User: What chemical problem does this site pose for a nanobody? The target is the UPF0102 protein BFP76_01445 from Amylibacter, or possibly one domain of it.

Target sequence: MNASQNYHAGQIAEEIVAQKYVAAGFDVISKRYRRREGEIDLVLGHKDKLYFVEVKKSSSFDKAAERINLHQISRIKNAAMRFLVDTGRKLETEMRFDAALVNGVGQVKVIANAF

Starting nanobody: EVQLQASGGGLVQPGGSLRLSCAASGITFSDAVMSWYRQAPGKQREVVATIRRGGSTRYQDSVEGRFTISRDMAKNTVYLQMNSLKPEDTAVYFCNAWEMGPIAFDYWGQGTQVTVSS

Advisor: The binder has to cover a helix with small nonpolar side chains, A23 and A24, near a charged K20, while satisfying exposed backbone groups along a strand that includes V108 and V110. At the start, its CDR3 loop pairs with that strand, its V33, T50 and W98 rest against the helix, and its D106 forms a salt bridge with target K20.

All structures and effects of edits here are computed predictions, not measurements. Numbering runs sequentially along each chain, without an antibody scheme, and edited positions always belong to the binder.

User: The first step is P to Y at position 102 and F to Y at position 105, both in CDR3. What happens?

Advisor: Predicted binding is greatly reduced. Binder P102 makes a backbone hydrogen bond with target A112, and F105 lies against target F61 and K109. With the tyrosines, the nanobody has no reliable placement. Either the bulk at 102 or the new hydroxyl at 105 could be responsible.

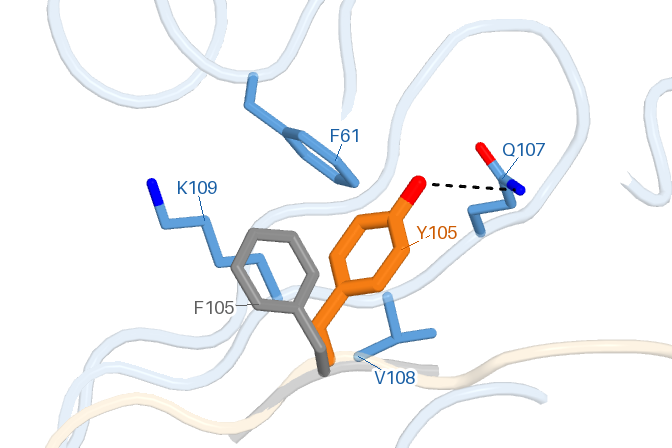
F to Y at position 105, with the old side chain gray, the new one orange, and target F61, Q107, V108 and K109 blue. Each close-up shows one of several predicted models, with close polar atoms joined by dashes; the text counts only contacts that most of the models share.

User: What about V to E at position 33 and S to D at position 35 in CDR1, with G to R at position 101 in CDR3?

Advisor: This variant is predicted to bind far worse and has no settled position on the target. Binder V33 covers target A23 and A24, S35 has no stable partner, and G101 only grazes target A112. A carboxylate against alanine methyl groups may be costly, but this step does not separate the edits.

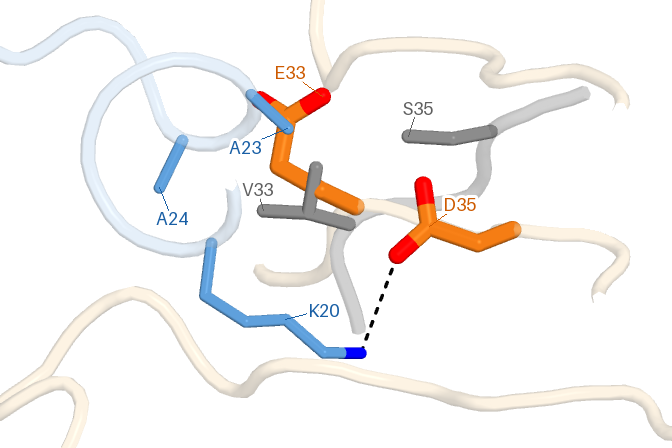
V to E at position 33 and S to D at position 35, near target K20, A23 and A24.

User: And G to R at position 101 alone?

Advisor: It is predicted to impair binding severely, so the previous result need not come from the acids. Glycine's faint contact with target A112 does not explain why the placement becomes uncertain. The loop may need a backbone shape that glycine adopts easily.

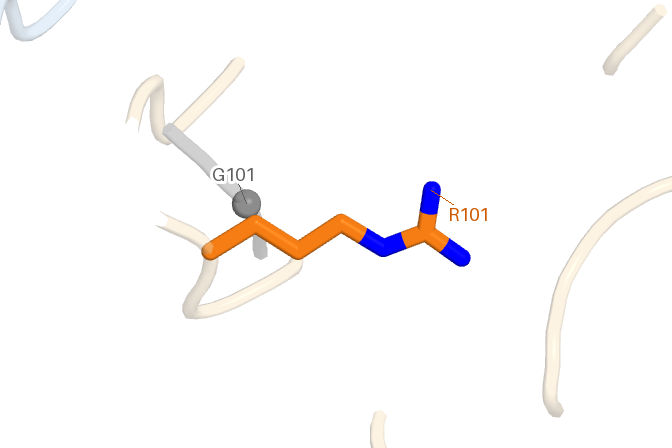
G to R at position 101, with no target residue near enough to draw.

User: How about R to Y at position 58 in CDR2 and D to N at position 106 in CDR3?

Advisor: The design is much less likely to bind, by the model, and no dependable complex emerges. Binder R58 only brushes target V22, whereas D106 pairs with the charge of target K20 and hydrogen-bonds to the target's V108 backbone. Neutralizing the aspartate seems the likelier cause, though it is not isolated here.

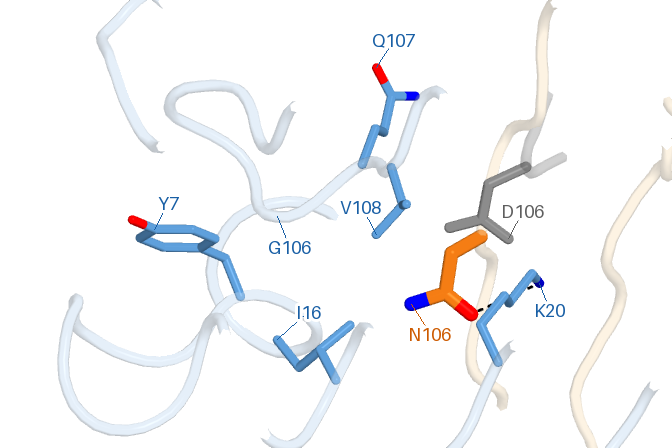
D to N at position 106, with target residues including K20, Q107 and V108.

User: What does A to S at position 104, in CDR3, do?

Advisor: Predicted binding is improved, and this becomes the running best. Serine keeps alanine's backbone hydrogen bond with target V110, while binder F105 loses touch with target F61. A small hydroxyl may suit the polar edge of the strand, but these contacts do not establish why it helps.

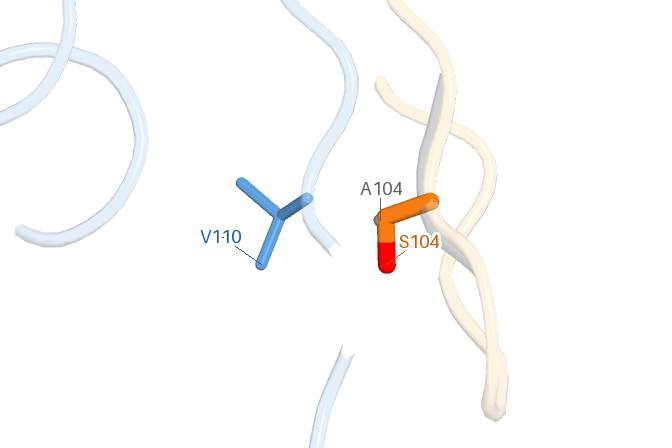
A to S at position 104, beside target V110.

User: Next are T to I at position 50 and R to L at position 52, in CDR2.

Advisor: Together they sharply reduce predicted binding, leaving the binder's position unresolved. In the running best, T50 touches target A23, and R52 hydrogen-bonds to that alanine's backbone and lies over target G25. Leucine's side chain cannot donate that bond, and isoleucine may crowd the helix. Either could matter.

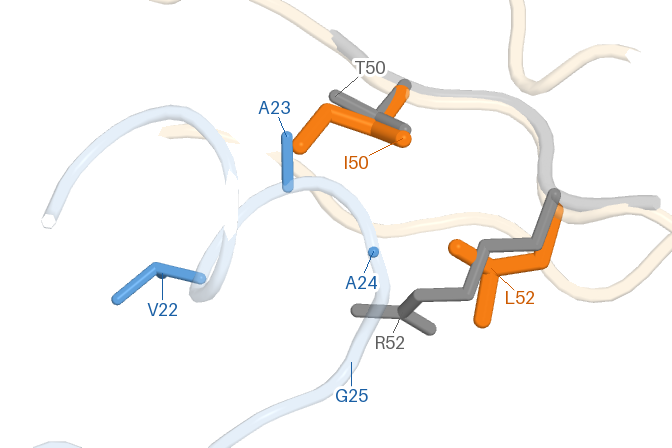
T to I at position 50 and R to L at position 52, laid onto the earlier pose beside target V22 through G25.

User: What follows from S to L at position 104?

Advisor: The nanobody is predicted to bind far worse. Serine pairs through its backbone with target V110, which leucine could do in principle, yet no clear docking remains. Since alanine and serine both fit, size is a plausible limit.

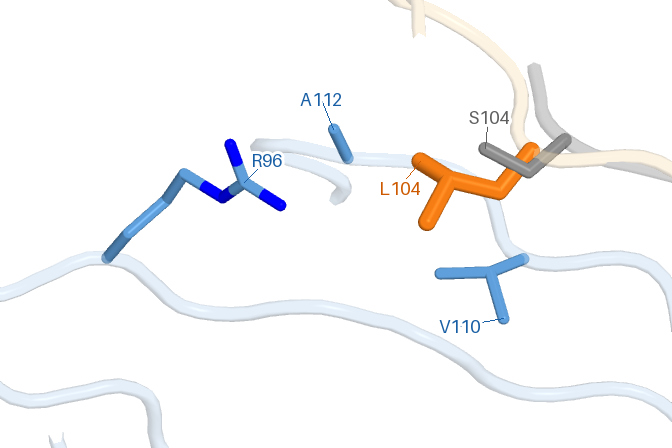
S to L at position 104, with target R96, V110 and A112.

User: And M to Y at position 100, in CDR3?

Advisor: Predicted binding is reduced. Methionine rests on target A24, while tyrosine meets target F26 instead. A flexible chain may fit the end of the helix better than a rigid ring, and methionine stays.

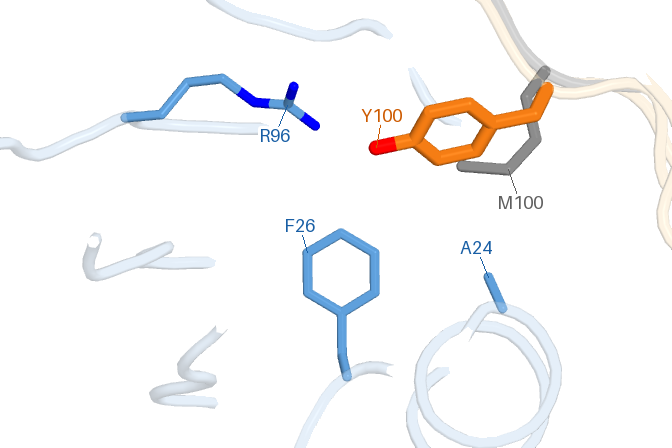
M to Y at position 100, with target A24, F26 and R96.

User: This step combines R to S at position 52, I to G at position 103 and S to D at position 104. How does it fare?

Advisor: Binding is much less likely, by the model, which cannot place the variant with confidence. The original residues meet target A23 and G25, K109, and V110, respectively. Serine lacks arginine's reach, glycine removes a packing side chain, and aspartate brings charge to the strand edge, so any could contribute.

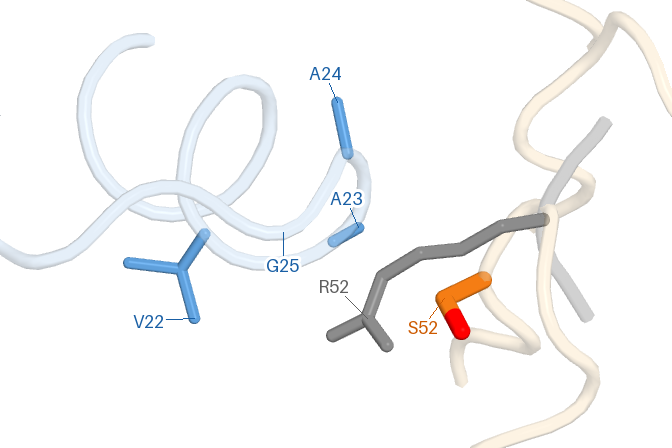
R to S at position 52, near target V22 through G25.

User: What about I to V at position 103?

Advisor: Predicted binding is essentially unchanged, and the running best keeps isoleucine. Both branched side chains lie against target K109, which suggests that the extra carbon adds little.

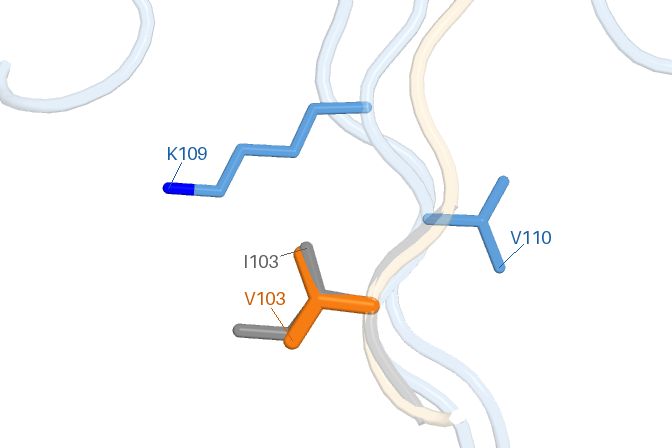
I to V at position 103, beside target K109 and V110.

User: Then P to T at position 102, S to V at position 104 and D to I at position 106?

Advisor: These are predicted to impair binding greatly. The nanobody docks differently: position 102 leaves target A112 for A23 and A24, although 104 keeps its bond to target V110. Position 106 trades target K20 and V108 for packing against K109 and backbone bonds with V110 and A112. Losing the salt bridge may free the loop to shift.

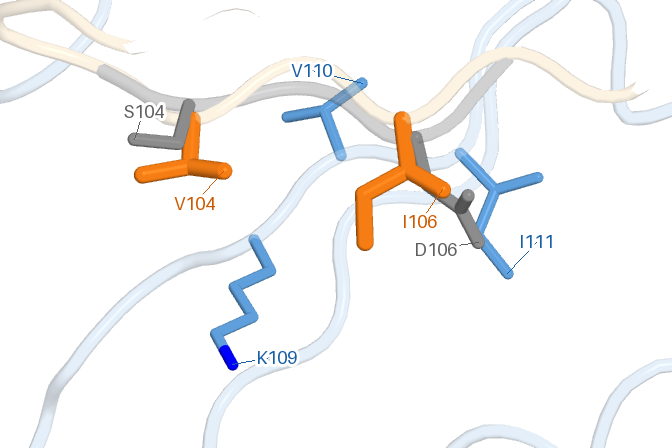
D to I at position 106 and S to V at position 104, with the old binder laid onto the new pose by target K109, V110 and I111.

User: What comes of G to D at position 54 in CDR2, P to D at position 102 and I to V at position 103?

Advisor: The design is predicted to bind better, and all three edits enter the running best. Position 54 still has no steady partner, 102 keeps its backbone bond with target A112, and 103 stays against target K109, so the contacts leave the gain unexplained. Valine alone makes little difference, which points tentatively to one or both aspartates.

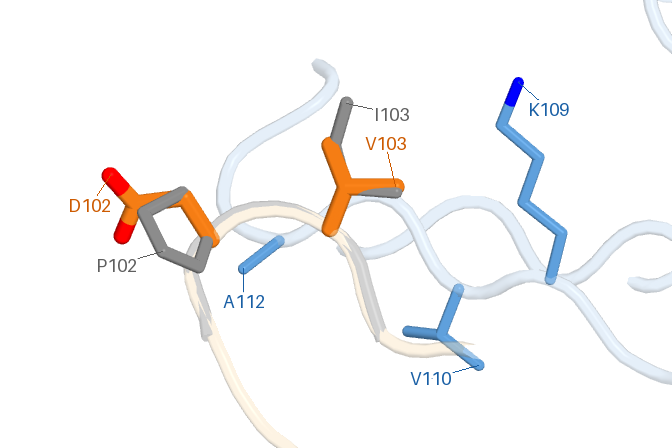
P to D at position 102 and I to V at position 103, with target K109, V110 and A112.

User: How does D to N at position 106 fare by itself?

Advisor: Predicted binding falls steeply, and the complex is no longer well defined. Aspartate contacts target Q107 and V108 and forms the salt bridge with target K20. Asparagine has nearly the same size but no charge, which suggests that the ion pair is important.

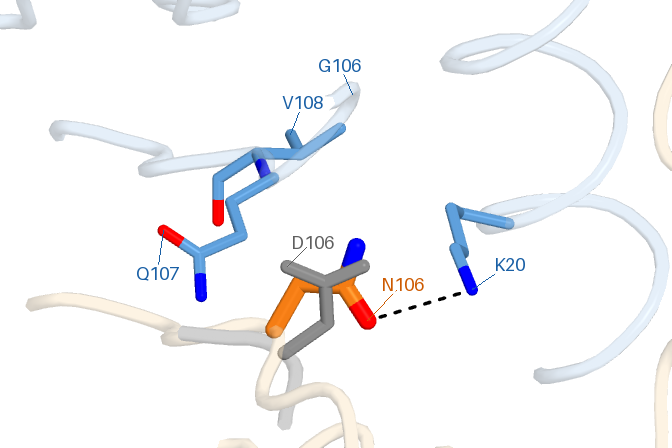
D to N at position 106, near target K20, G106, Q107 and V108.

User: And V to P at position 33, R to Q at position 52 and D to E at position 102?

Advisor: This set is predicted to bind much worse. Proline keeps target A24 but loses A23, glutamine keeps the bond to target A23 but loses G25, and glutamate still pairs with target A112. Binder R58 gains a hydrogen bond to the backbone of target V22, while binder D106 loses its packing against target Q107. Thinner coverage of the helix end may contribute, but no edit can be singled out.

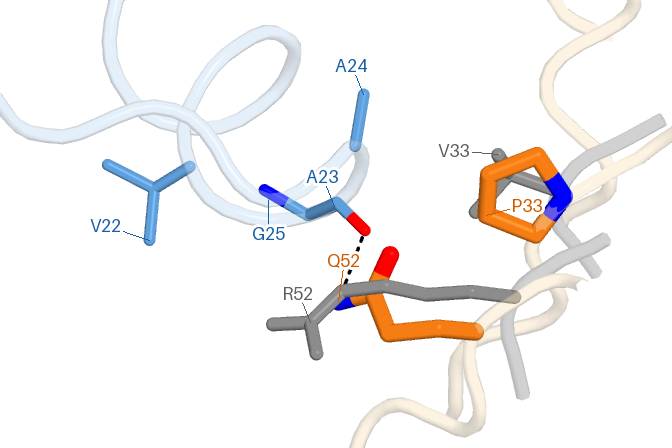
V to P at position 33 and R to Q at position 52, with target V22 through G25.

User: What about N to Q at position 96 and G to L at position 101, in CDR3?

Advisor: Predicted binding is strongly reduced, with no trustworthy arrangement of the chains. Binder N96 hydrogen-bonds to target K20, and a longer amide might miss it. G101 only skims target A112, but the earlier arginine result suggests that replacing it could be enough.

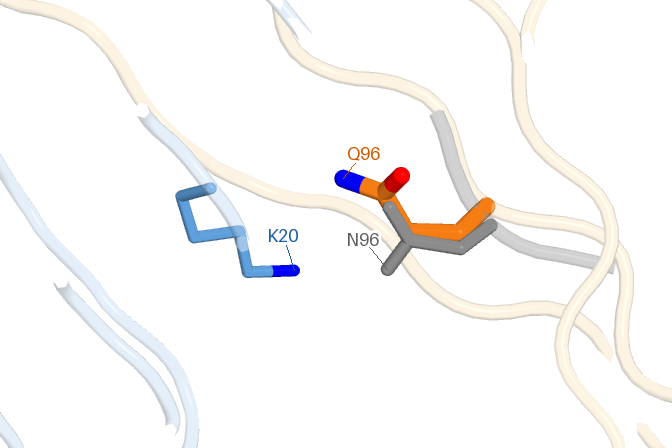
N to Q at position 96, beside target K20.

User: What happens with R to E at position 53 in CDR2 and F to D at position 105?

Advisor: The pair is predicted to improve binding and joins the running best. Position 53 has no lasting contact before or after, and 105 gives up its packing against target K109. Elsewhere, the backbones of binder framework residues R45 and V47 gain hydrogen bonds to target Q19, and binder R52 settles against target A24. Binder D106 keeps its salt bridge but loses packing with target K20 and backbone pairing with target V108. A small repositioning, or added negative charge near the target's lysines, may explain the gain.

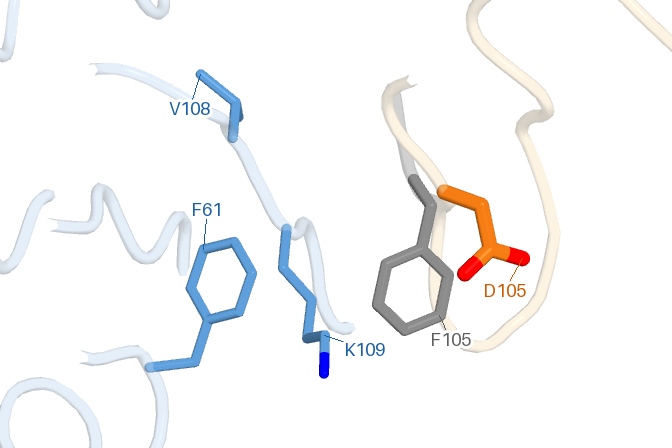
F to D at position 105, with target F61, V108 and K109.

User: And G to A at position 101?

Advisor: The model makes binding far less likely and finds no firm placement. Glycine hardly meets target A112, so lost contact is a poor explanation. That even a methyl group is disfavored supports a role for glycine in shaping the loop.

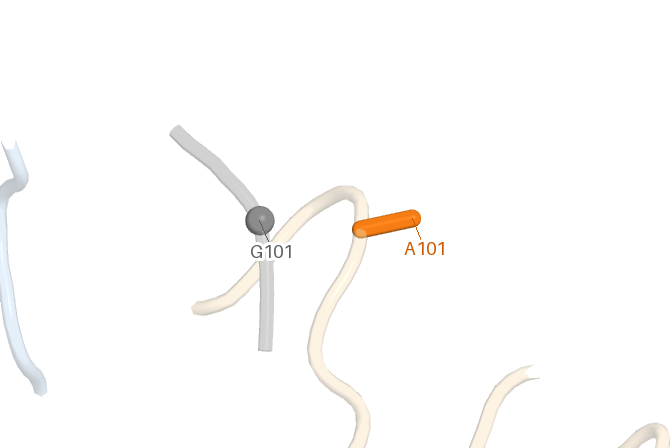
G to A at position 101, laid onto the earlier pose, with no target residue close enough to show.

User: What does D to E at position 106 do?

Advisor: It greatly reduces predicted binding, and the docking becomes uncertain. Aspartate reaches both target K20 and the backbone of target V108. Glutamate keeps the charge but adds a methylene, so, taken with asparagine, it suggests that both length and charge matter.

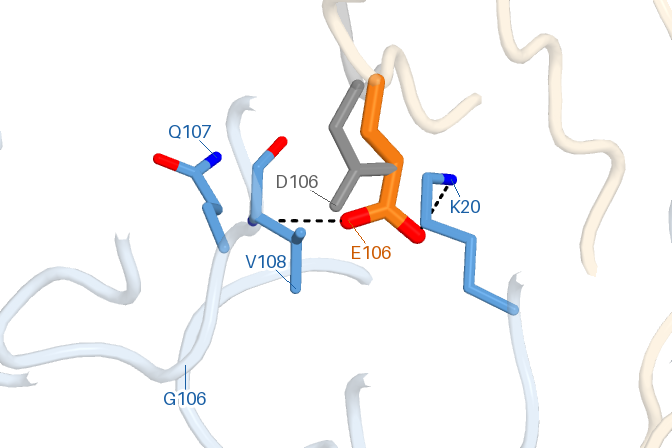
D to E at position 106, near target K20, G106, Q107 and V108.

User: Which design is best overall?

Advisor: It carries A to S at position 104, G to D at position 54, P to D at position 102, I to V at position 103, R to E at position 53 and F to D at position 105. It is predicted to bind far better than the start, with a confidently modelled interface.

Final sequence: EVQLQASGGGLVQPGGSLRLSCAASGITFSDAVMSWYRQAPGKQREVVATIREDGSTRYQDSVEGRFTISRDMAKNTVYLQMNSLKPEDTAVYFCNAWEMGDVSDDYWGQGTQVTVSS

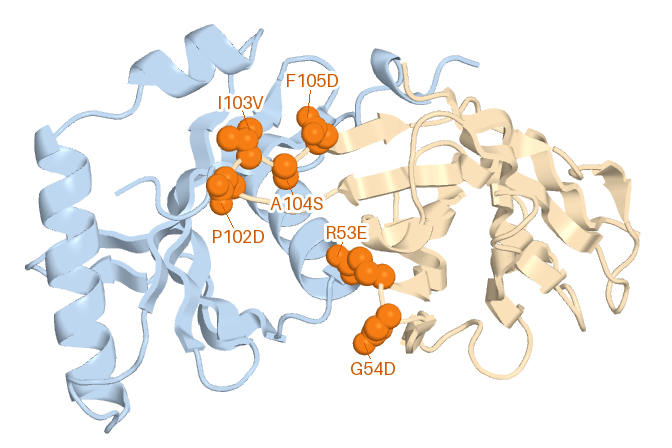
The whole final complex, with the target pale blue, the binder pale orange and the changed side chains as orange spheres.

User: So what does this target want from a binder?

Advisor: The predictions favor a CDR3 that follows the target's strand, with backbone bonds from binder 102 and 104 to target A112 and V110. The clearest preferences are glycine at 101, aspartate at 106 facing target K20, and a small residue at 104, preferably serine, whose hydroxyl bonds to the backbone of target V110 in the final design. Either valine or isoleucine serves at 103.

On the helix, the favored design keeps binder V33, T50 and W98 for packing, and R52 and N96 for hydrogen bonds, though none is tested alone. Methionine is preferred to tyrosine at 100. Acids at 53, 54, 102 and 105 accompany predicted gains, but only in combinations. The predictions argue against adding a side chain at 101, adding bulk at 104, or changing the charge or length at 106.